# A nanobody against a Flavobacterium DUF3828 domain-containing protein

Target sequence: MKNSIILLLMISLFSCQSKKDTDTTENNTAEASKTTVDYKVAIQFISDYAHFLDHSTDPKTTLSWIQHNQLLTSGFKENYTRIIEEAWKTDPELGLGFDPVFDGQDYPDNNYTITAIDSLSGFVTVSSDSWKEFVVVMRVTQNGKQSLVDGSGIINIPENKRAQR

Starting nanobody, numbered sequentially along the chain: QVQLQESGGGLVQAGGSLRVSCAASGRTSLIRIVAWFRQAPGKEREFLAAMFLDGRTQYGDSVRGRFTISRDYAKNSVDLQLDGLRPEDTAVYYCAAKVNFSSSTRPEKYHYWGQGTQVTVSS

Structure prediction before any mutation:
Amino acid sequence: MKNSIILLLMISLFSCQSKKDTDTTENNTAEASKTTVDYKVAIQFISDYAHFLDHSTDPKTTLSWIQHNQLLTSGFKENYTRIIEEAWKTDPELGLGFDPVFDGQDYPDNNYTITAIDSLSGFVTVSSDSWKEFVVVMRVTQNGKQSLVDGSGIINIPENKRAQR
Amino acid sequence: QVQLQESGGGLVQAGGSLRVSCAASGRTSLIRIVAWFRQAPGKEREFLAAMFLDGRTQYGDSVRGRFTISRDYAKNSVDLQLDGLRPEDTAVYYCAAKVNFSSSTRPEKYHYWGQGTQVTVSS
């Protein structure tokens, strides 16, 4: 288990298409271009998640918490659920053996910060002032007027975009 | 769901050594981090050392170089070797466990606690 840091579930996790018809998009571009993506939702989610983990005495409750979280896309929830359920099936005592949202076996206490944004793709690099070597890649997407977290760690993040471990 | 039991406390002279052990029972597969804390009368609970699931260790500043945390696979315990003991090391020593991957050293971040074992260092 420890020698396999990465589960081989990432092949079907990547959505490869986000194209829009340019003719349709052009008619709505003025309204859509005024809607700024709020990347702070990445910090809000990861902070809420860490807080939940700090207070939960049973890690199996995390699945329900994710499924009910208002900051997450349905795609995030579906991919997380699939990965977690398969992990518990494979190893009922341990599950994954690492945290899939942080992509690691530990995570910073607090003070999460964004250190880079790729506004074209929505990928966001998150670190912490209390542990500057820690890095996790997240993804934010715009859903109407609402910015949502669509990926974090191994969840909906292509392997070649994930933080080096 | 997780029970922690400390052992190995006692009376020791200054300059001496002692080993305290933490055994876990119940749903031990939930445990990700085991740590040692201590609390002297009238003082706050102080972080000493932690053992992570992957074998990584972490030490508090006041005990770095004197105390050593280790896993004893024969006893299935997480032990703290206390060397160079001083009267100010007199305290109740507590084992604690987390069921998540947080690296925080704050006592309120630990989900399960043992009852403690007394270490008394005489002059």

All structures and binding outcomes here are a model's predictions, and none has been measured experimentally.

## R56T and V99R

What do R56T and V99R do to the starting nanobody?

Predicted binding is reduced, so the starting design remains the parent, the best so far. Binder Arg56 forms a salt bridge with target Asp106, which threonine cannot replace, and Val99 rests against target Thr57 and Pro59, where arginine may be too bulky. The mutant has no reliable pose to confirm either idea.

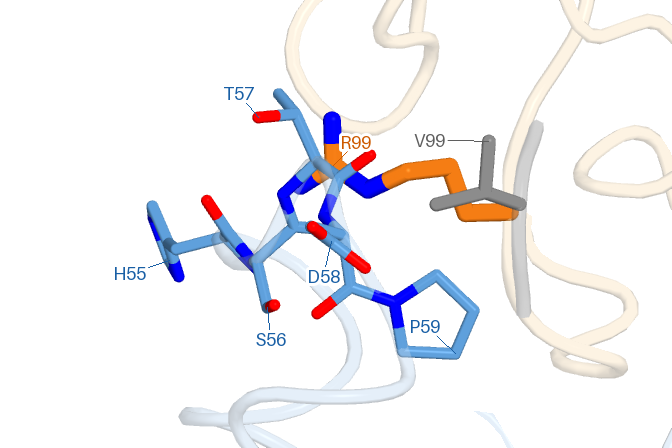
V99R overlaid on the parent's pose, with the old side chain gray, the new one orange and target residues, including Thr57 and Pro59, blue. The close-ups each come from a single predicted structure, whose polar contacts are dashed; only those that persist from model to model count as bonds in the text.

## S29A, F52W and G55D

How does a mutant with S29A, F52W and G55D fare?

It is less likely to bind, by the model, and its placement is uncertain. In the parent, Ser29 touches target Glu93, Phe52 grazes target Asp106, and Gly55 makes no lasting contact. Extra bulk and negative charge may suit this acidic region poorly.

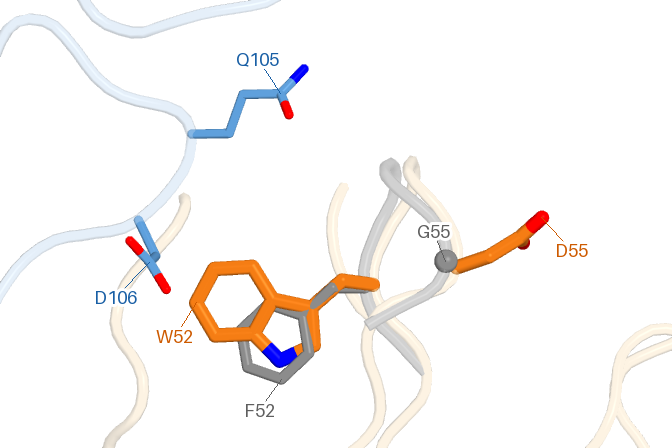
F52W and G55D overlaid near target Gln105 and Asp106.

## R56P, S102F and H111E

What follows from R56P, S102F and H111E?

Predicted binding falls, and no dependable pose emerges. Proline cannot keep binder Arg56's salt bridge to target Asp106, and phenylalanine may crowd target Tyr107, where Ser102 fits. Glutamate cannot donate hydrogen bonds as His111 may to the backbone of target Asp54 and Ser56.

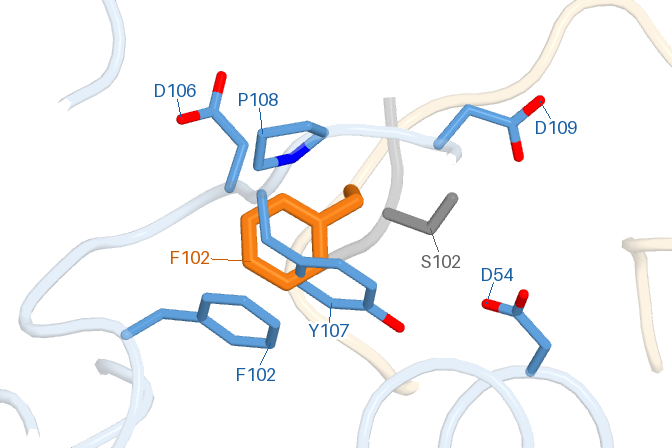
S102F overlaid near target Tyr107, Pro108 and Asp109.

## S29A, Q58R and F101Y

Where do S29A, Q58R and F101Y take the design?

Predicted binding is greatly improved, and this mutant becomes the parent. Binder Arg58 forms a salt bridge with target Asp106, whereas Gln58 has no steady partner. Tyr101 keeps phenylalanine's packing against target Gly97, Phe98, Asp99, Gln105 and Tyr107, adding hydrogen bonds to the backbone of Gly97 and Phe98 and a main-chain bond with Tyr107. Ala29 still touches target Glu93.

Some contacts go, including binder Arg27's salt bridge to target Asp58. This mutant alone cannot show which swap matters.

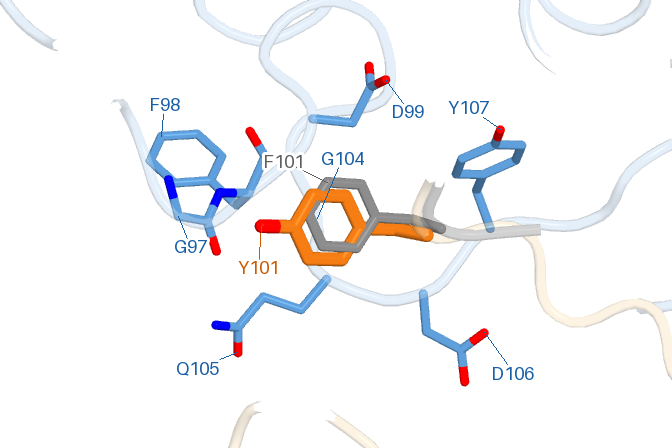
F101Y among target Gly97, Phe98, Asp99, Gln105 and Tyr107.

## A29S and Y101F

What happens when A29S and Y101F restore the original residues?

Predicted binding is essentially unchanged, and the parent stays. Binder Ser29 adds a hydrogen bond to the backbone of target Glu93. Phe101 loses the bonds to target Gly97 and Phe98 but keeps its packing and main-chain bond. Since this mutant differs from the start only by Q58R, that swap appears to account for the earlier gain.

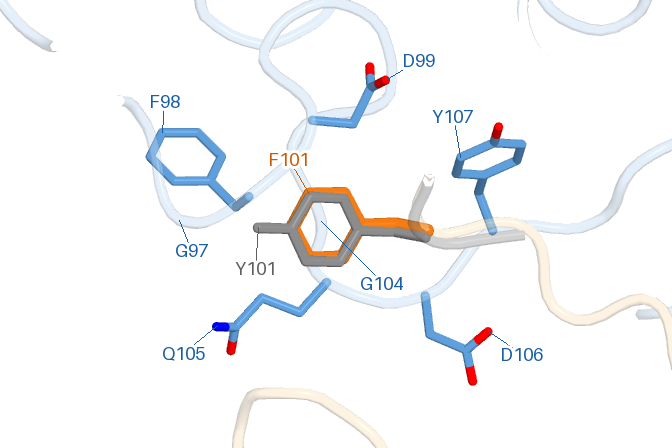
Y101F beside target Gly97, Phe98 and Tyr107.

## R32Y and F52Y

How do the tyrosines of R32Y and F52Y perform?

They sharply reduce predicted binding. Binder Tyr32 lies against target Leu94 and Gly97 but lacks arginine's hydrogen bond to the Leu94 backbone, while Tyr52 gains a hydrogen bond to target Asp106. The nanobody shifts, separating its Arg56, Leu30 and Val99 from target Asp106, Pro59 and Thr57, respectively. Those losses probably outweigh the gains.

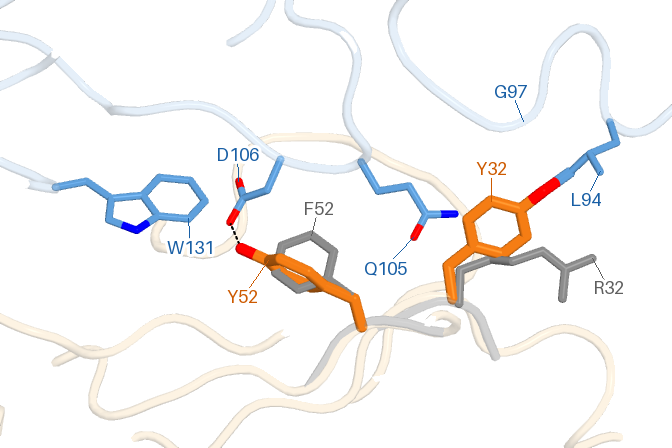
F52Y and R32Y near target Leu94, Gly97 and Asp106, with the parent overlaid on the mutant's pose.

## F52H and S104G

What is the effect of F52H with S104G?

The model finds this mutant much less likely to bind. Binder His52 hydrogen-bonds to target Asp106 and touches Trp131. Gly104 lacks serine's hydrogen bond to target Asp109, bonding through its backbone to Asp106 instead. Again the pose moves and the same contacts of binder Leu30, Arg56 and Val99 disappear, suggesting that new bonds to Asp106 are poor compensation.

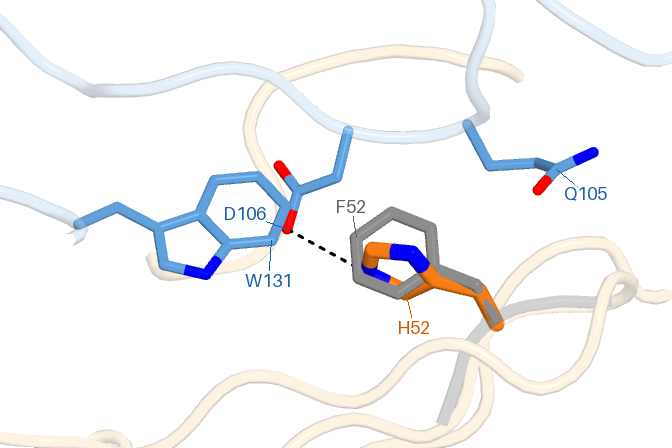
F52H near target Gln105, Asp106 and Trp131, in the mutant's pose.

## S102R and Y112Q

How do S102R and Y112Q compare with the parent?

Predicted binding drops steeply, with no trustworthy pose. The parent's Ser102 sits against target Tyr107, and its Tyr112 against target Thr57. Arginine may be too long for serine's place despite the acidic surroundings, and glutamine gives up an aromatic packing surface.

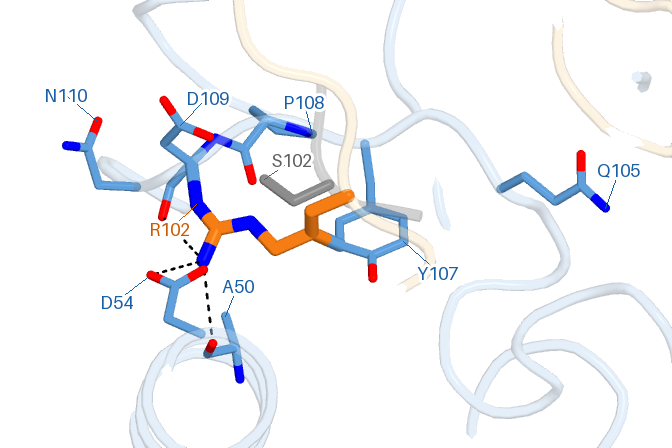
S102R near target Asp54, Tyr107 and Asp109.

## Y101F and S103N

What comes of pairing Y101F with S103N?

Predicted binding is improved, making this the new parent. Binder Asn103 keeps the main-chain hydrogen bond with target Tyr107 and trades serine's additional bond there for packing. Phe101 stays in place without the hydroxyl's bonds. Binder Leu53 and Asp54 also gain contacts with target Gly97 and Gln105, respectively.

Those two gains also accompany the neutral A29S and Y101F pair, so S103N is the likelier contributor, though it is not tested alone.

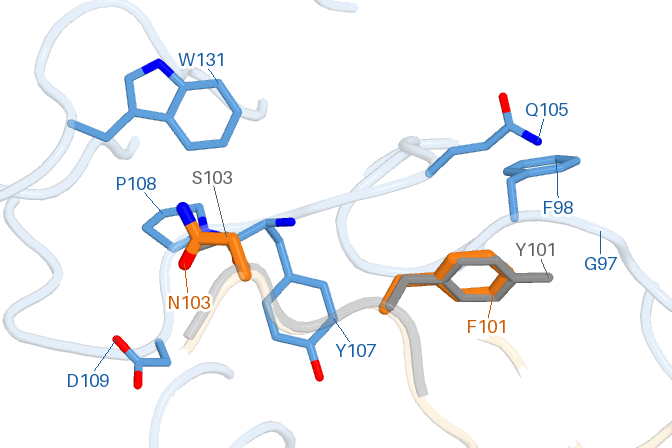
Y101F and S103N beside target Gly97, Phe98 and Tyr107.

## F52Y, N100T and S104M

How does this parent respond to F52Y, N100T and S104M?

Binding is predicted to be far weaker, and the model cannot settle on a pose. In the parent, Phe52 touches target Asp106, Asn100 hydrogen-bonds to the backbone of target Leu53, and Ser104 bonds to target Asp109. Threonine may not reach as asparagine does, and methionine has no hydroxyl to offer.

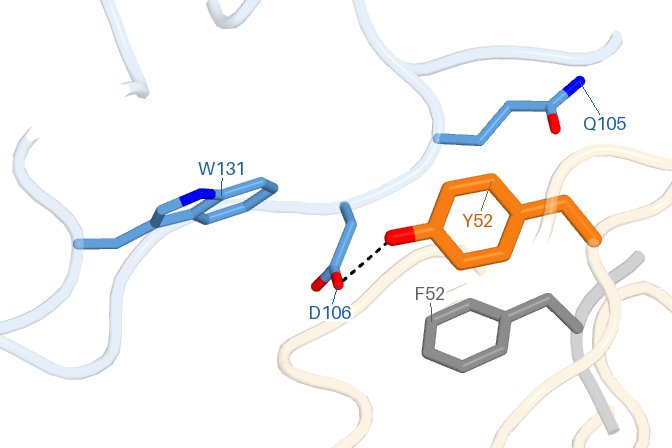
F52Y near target Gln105, Asp106 and Trp131.

## R32W and F101Y

What about R32W together with F101Y?

The mutant is far less likely to bind, by the model, and lacks a convincing pose. Tyrosine at binder position 101 fits an earlier parent, so suspicion falls on R32W. A rigid indole probably cannot reproduce arginine's hydrogen bond to the backbone of target Leu94.

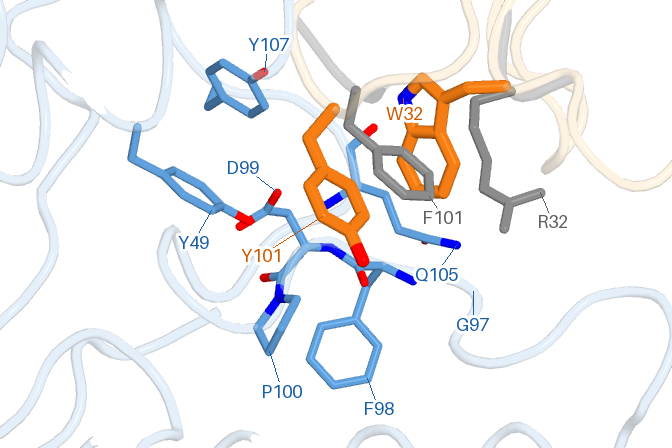
F101Y and R32W overlaid near target Gly97, Phe98 and Tyr107.

## S104R, K109T and H111I

What changes with S104R, K109T and H111I?

Predicted binding is greatly reduced. Binder Thr109 loses lysine's salt bridges to target Asp54 and Asp109. Ile111 still touches target Thr57 but loses histidine's hydrogen bonds to the backbone of target Leu53 and Asp54. In the shifted pose, Arg104 leaves target Asp109 and pairs with Asp106, which binder Arg56 releases. Where a positive charge sits seems to matter.

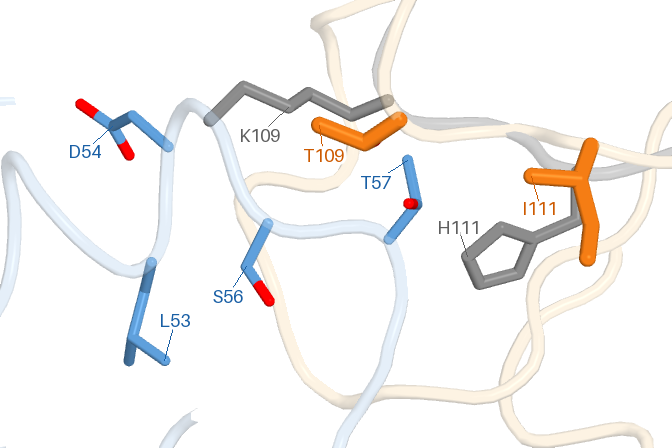
K109T and H111I near target Leu53, Asp54 and Thr57, in the mutant's pose.

## N100D, S102N and N103R

How does CDR3 take N100D, S102N and N103R?

Predicted binding suffers badly, and the pose is unresolved. Aspartate lacks the amide with which binder Asn100 can donate a hydrogen bond to target Leu53's backbone. Larger residues at binder positions 102 and 103 may also disturb the fit along target Tyr107.

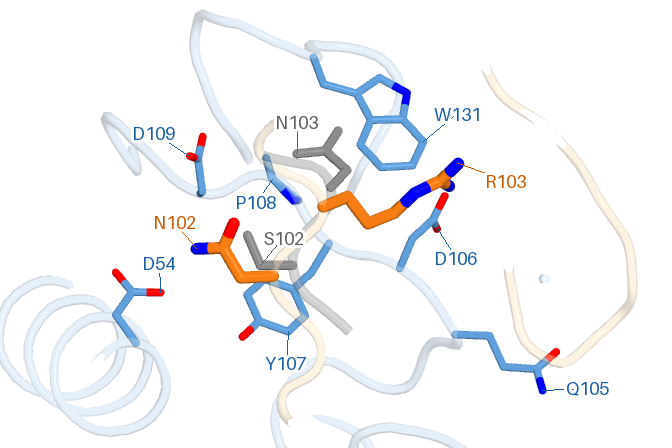
N103R and S102N overlaid near target Asp106, Tyr107 and Asp109.

## D54Y, N100Y and Y112W

What do the aromatic swaps D54Y, N100Y and Y112W bring?

They bring a large loss in predicted binding. Binder Tyr100 abandons target Leu53 for Pro59 and the Thr57 backbone. Trp112 loses its predecessor's contact with target Thr57, and Tyr54 only brushes target Gln105, where aspartate packs. The added bulk may drive the shift in pose, which also costs the contacts of binder Ala29, Leu30 and Arg32.

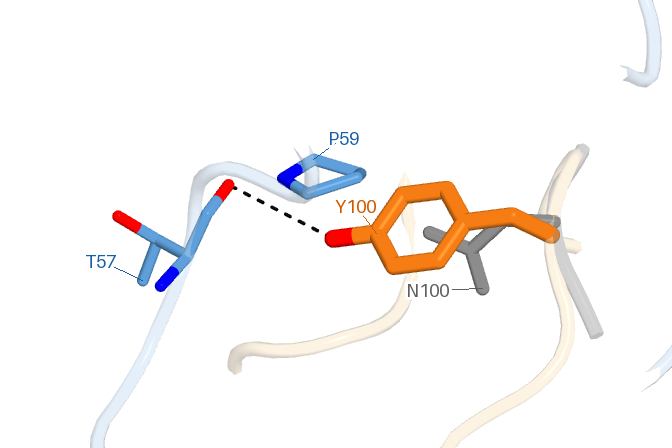
N100Y beside target Thr57 and Pro59, in the mutant's pose.

## V99Q and F101I

How do V99Q and F101I turn out?

By the model, binding becomes much less likely. Binder Ile101 touches only target Phe98 and Gln105, losing Gly97, Asp99 and Tyr107, while Gln99 loses valine's contact with target Thr57. The nanobody moves, plausibly because a branched side chain cannot cover the surface that a flat ring does.

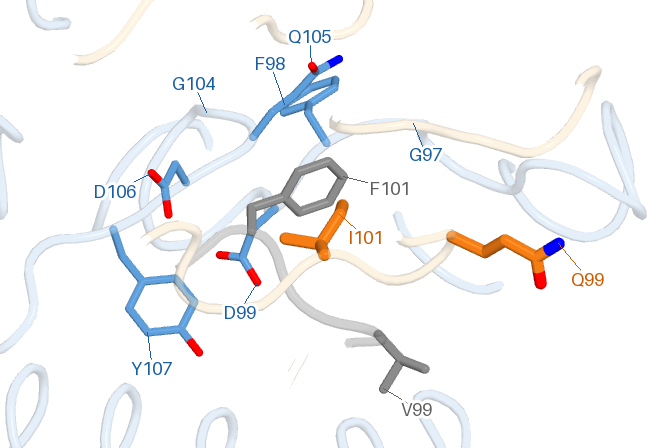
F101I and V99Q with target Phe98, Gln105 and Tyr107.

## R32F, R58L and Y112N

What results from R32F, R58L and Y112N?

Predicted binding is much reduced, with no credible placement. Phenylalanine cannot supply binder Arg32's hydrogen bond to target Leu94, and asparagine offers target Thr57 less surface than Tyr112. Arg58 has no stable contact in this parent, so contacts do not explain any cost of replacing it.

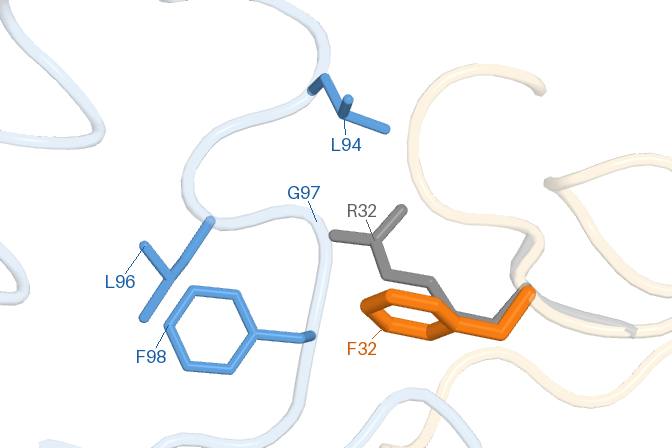
R32F overlaid near target Leu94, Leu96, Gly97 and Phe98.

## What this target wants from a binder

The best design carries S29A, Q58R and S103N, and its predicted binding is greatly improved over the start, with a confidently modelled interface.

Final sequence: QVQLQESGGGLVQAGGSLRVSCAASGRTALIRIVAWFRQAPGKEREFLAAMFLDGRTRYGDSVRGRFTISRDYAKNSVDLQLDGLRPEDTAVYYCAAKVNFSNSTRPEKYHYWGQGTQVTVSS

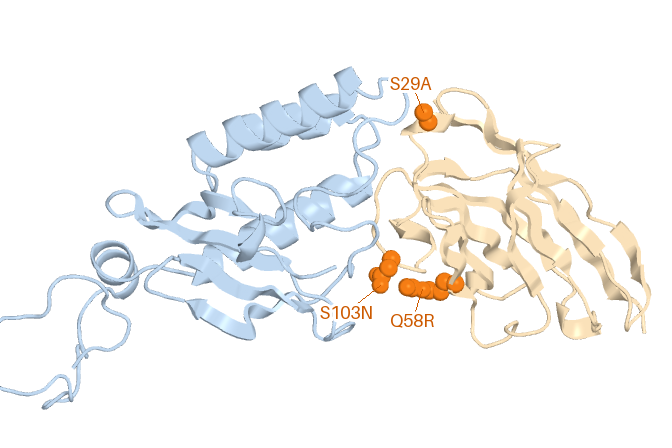
The final complex, with the target pale blue, the binder pale orange and the changed side chains as orange spheres.

The predictions favor a CDR3 that lies closely along target Tyr107. Binder position 101 wants a ring, phenylalanine or tyrosine, followed by a small Ser102 and by Asn103. Binder Arg32, Asn100 and His111 supply hydrogen bonds to exposed target backbone, while Leu30 covers target Pro59, and Val99 and Tyr112 cover target Thr57.

They also favor well-placed partners for the target's acids: binder Arg56 for Asp106, binder Lys109 for Asp54 and Asp109, and binder Ser104 for Asp109. Arginine at binder position 58 is the best-supported single gain, although its salt bridge does not persist in the final model.

The predictions argue against aromatics at binder position 32, replacing Phe52, enlarging positions 99, 100 or 102, and removing the salt-bridging side chains. These warnings come from combined swaps, so each position's share remains an inference.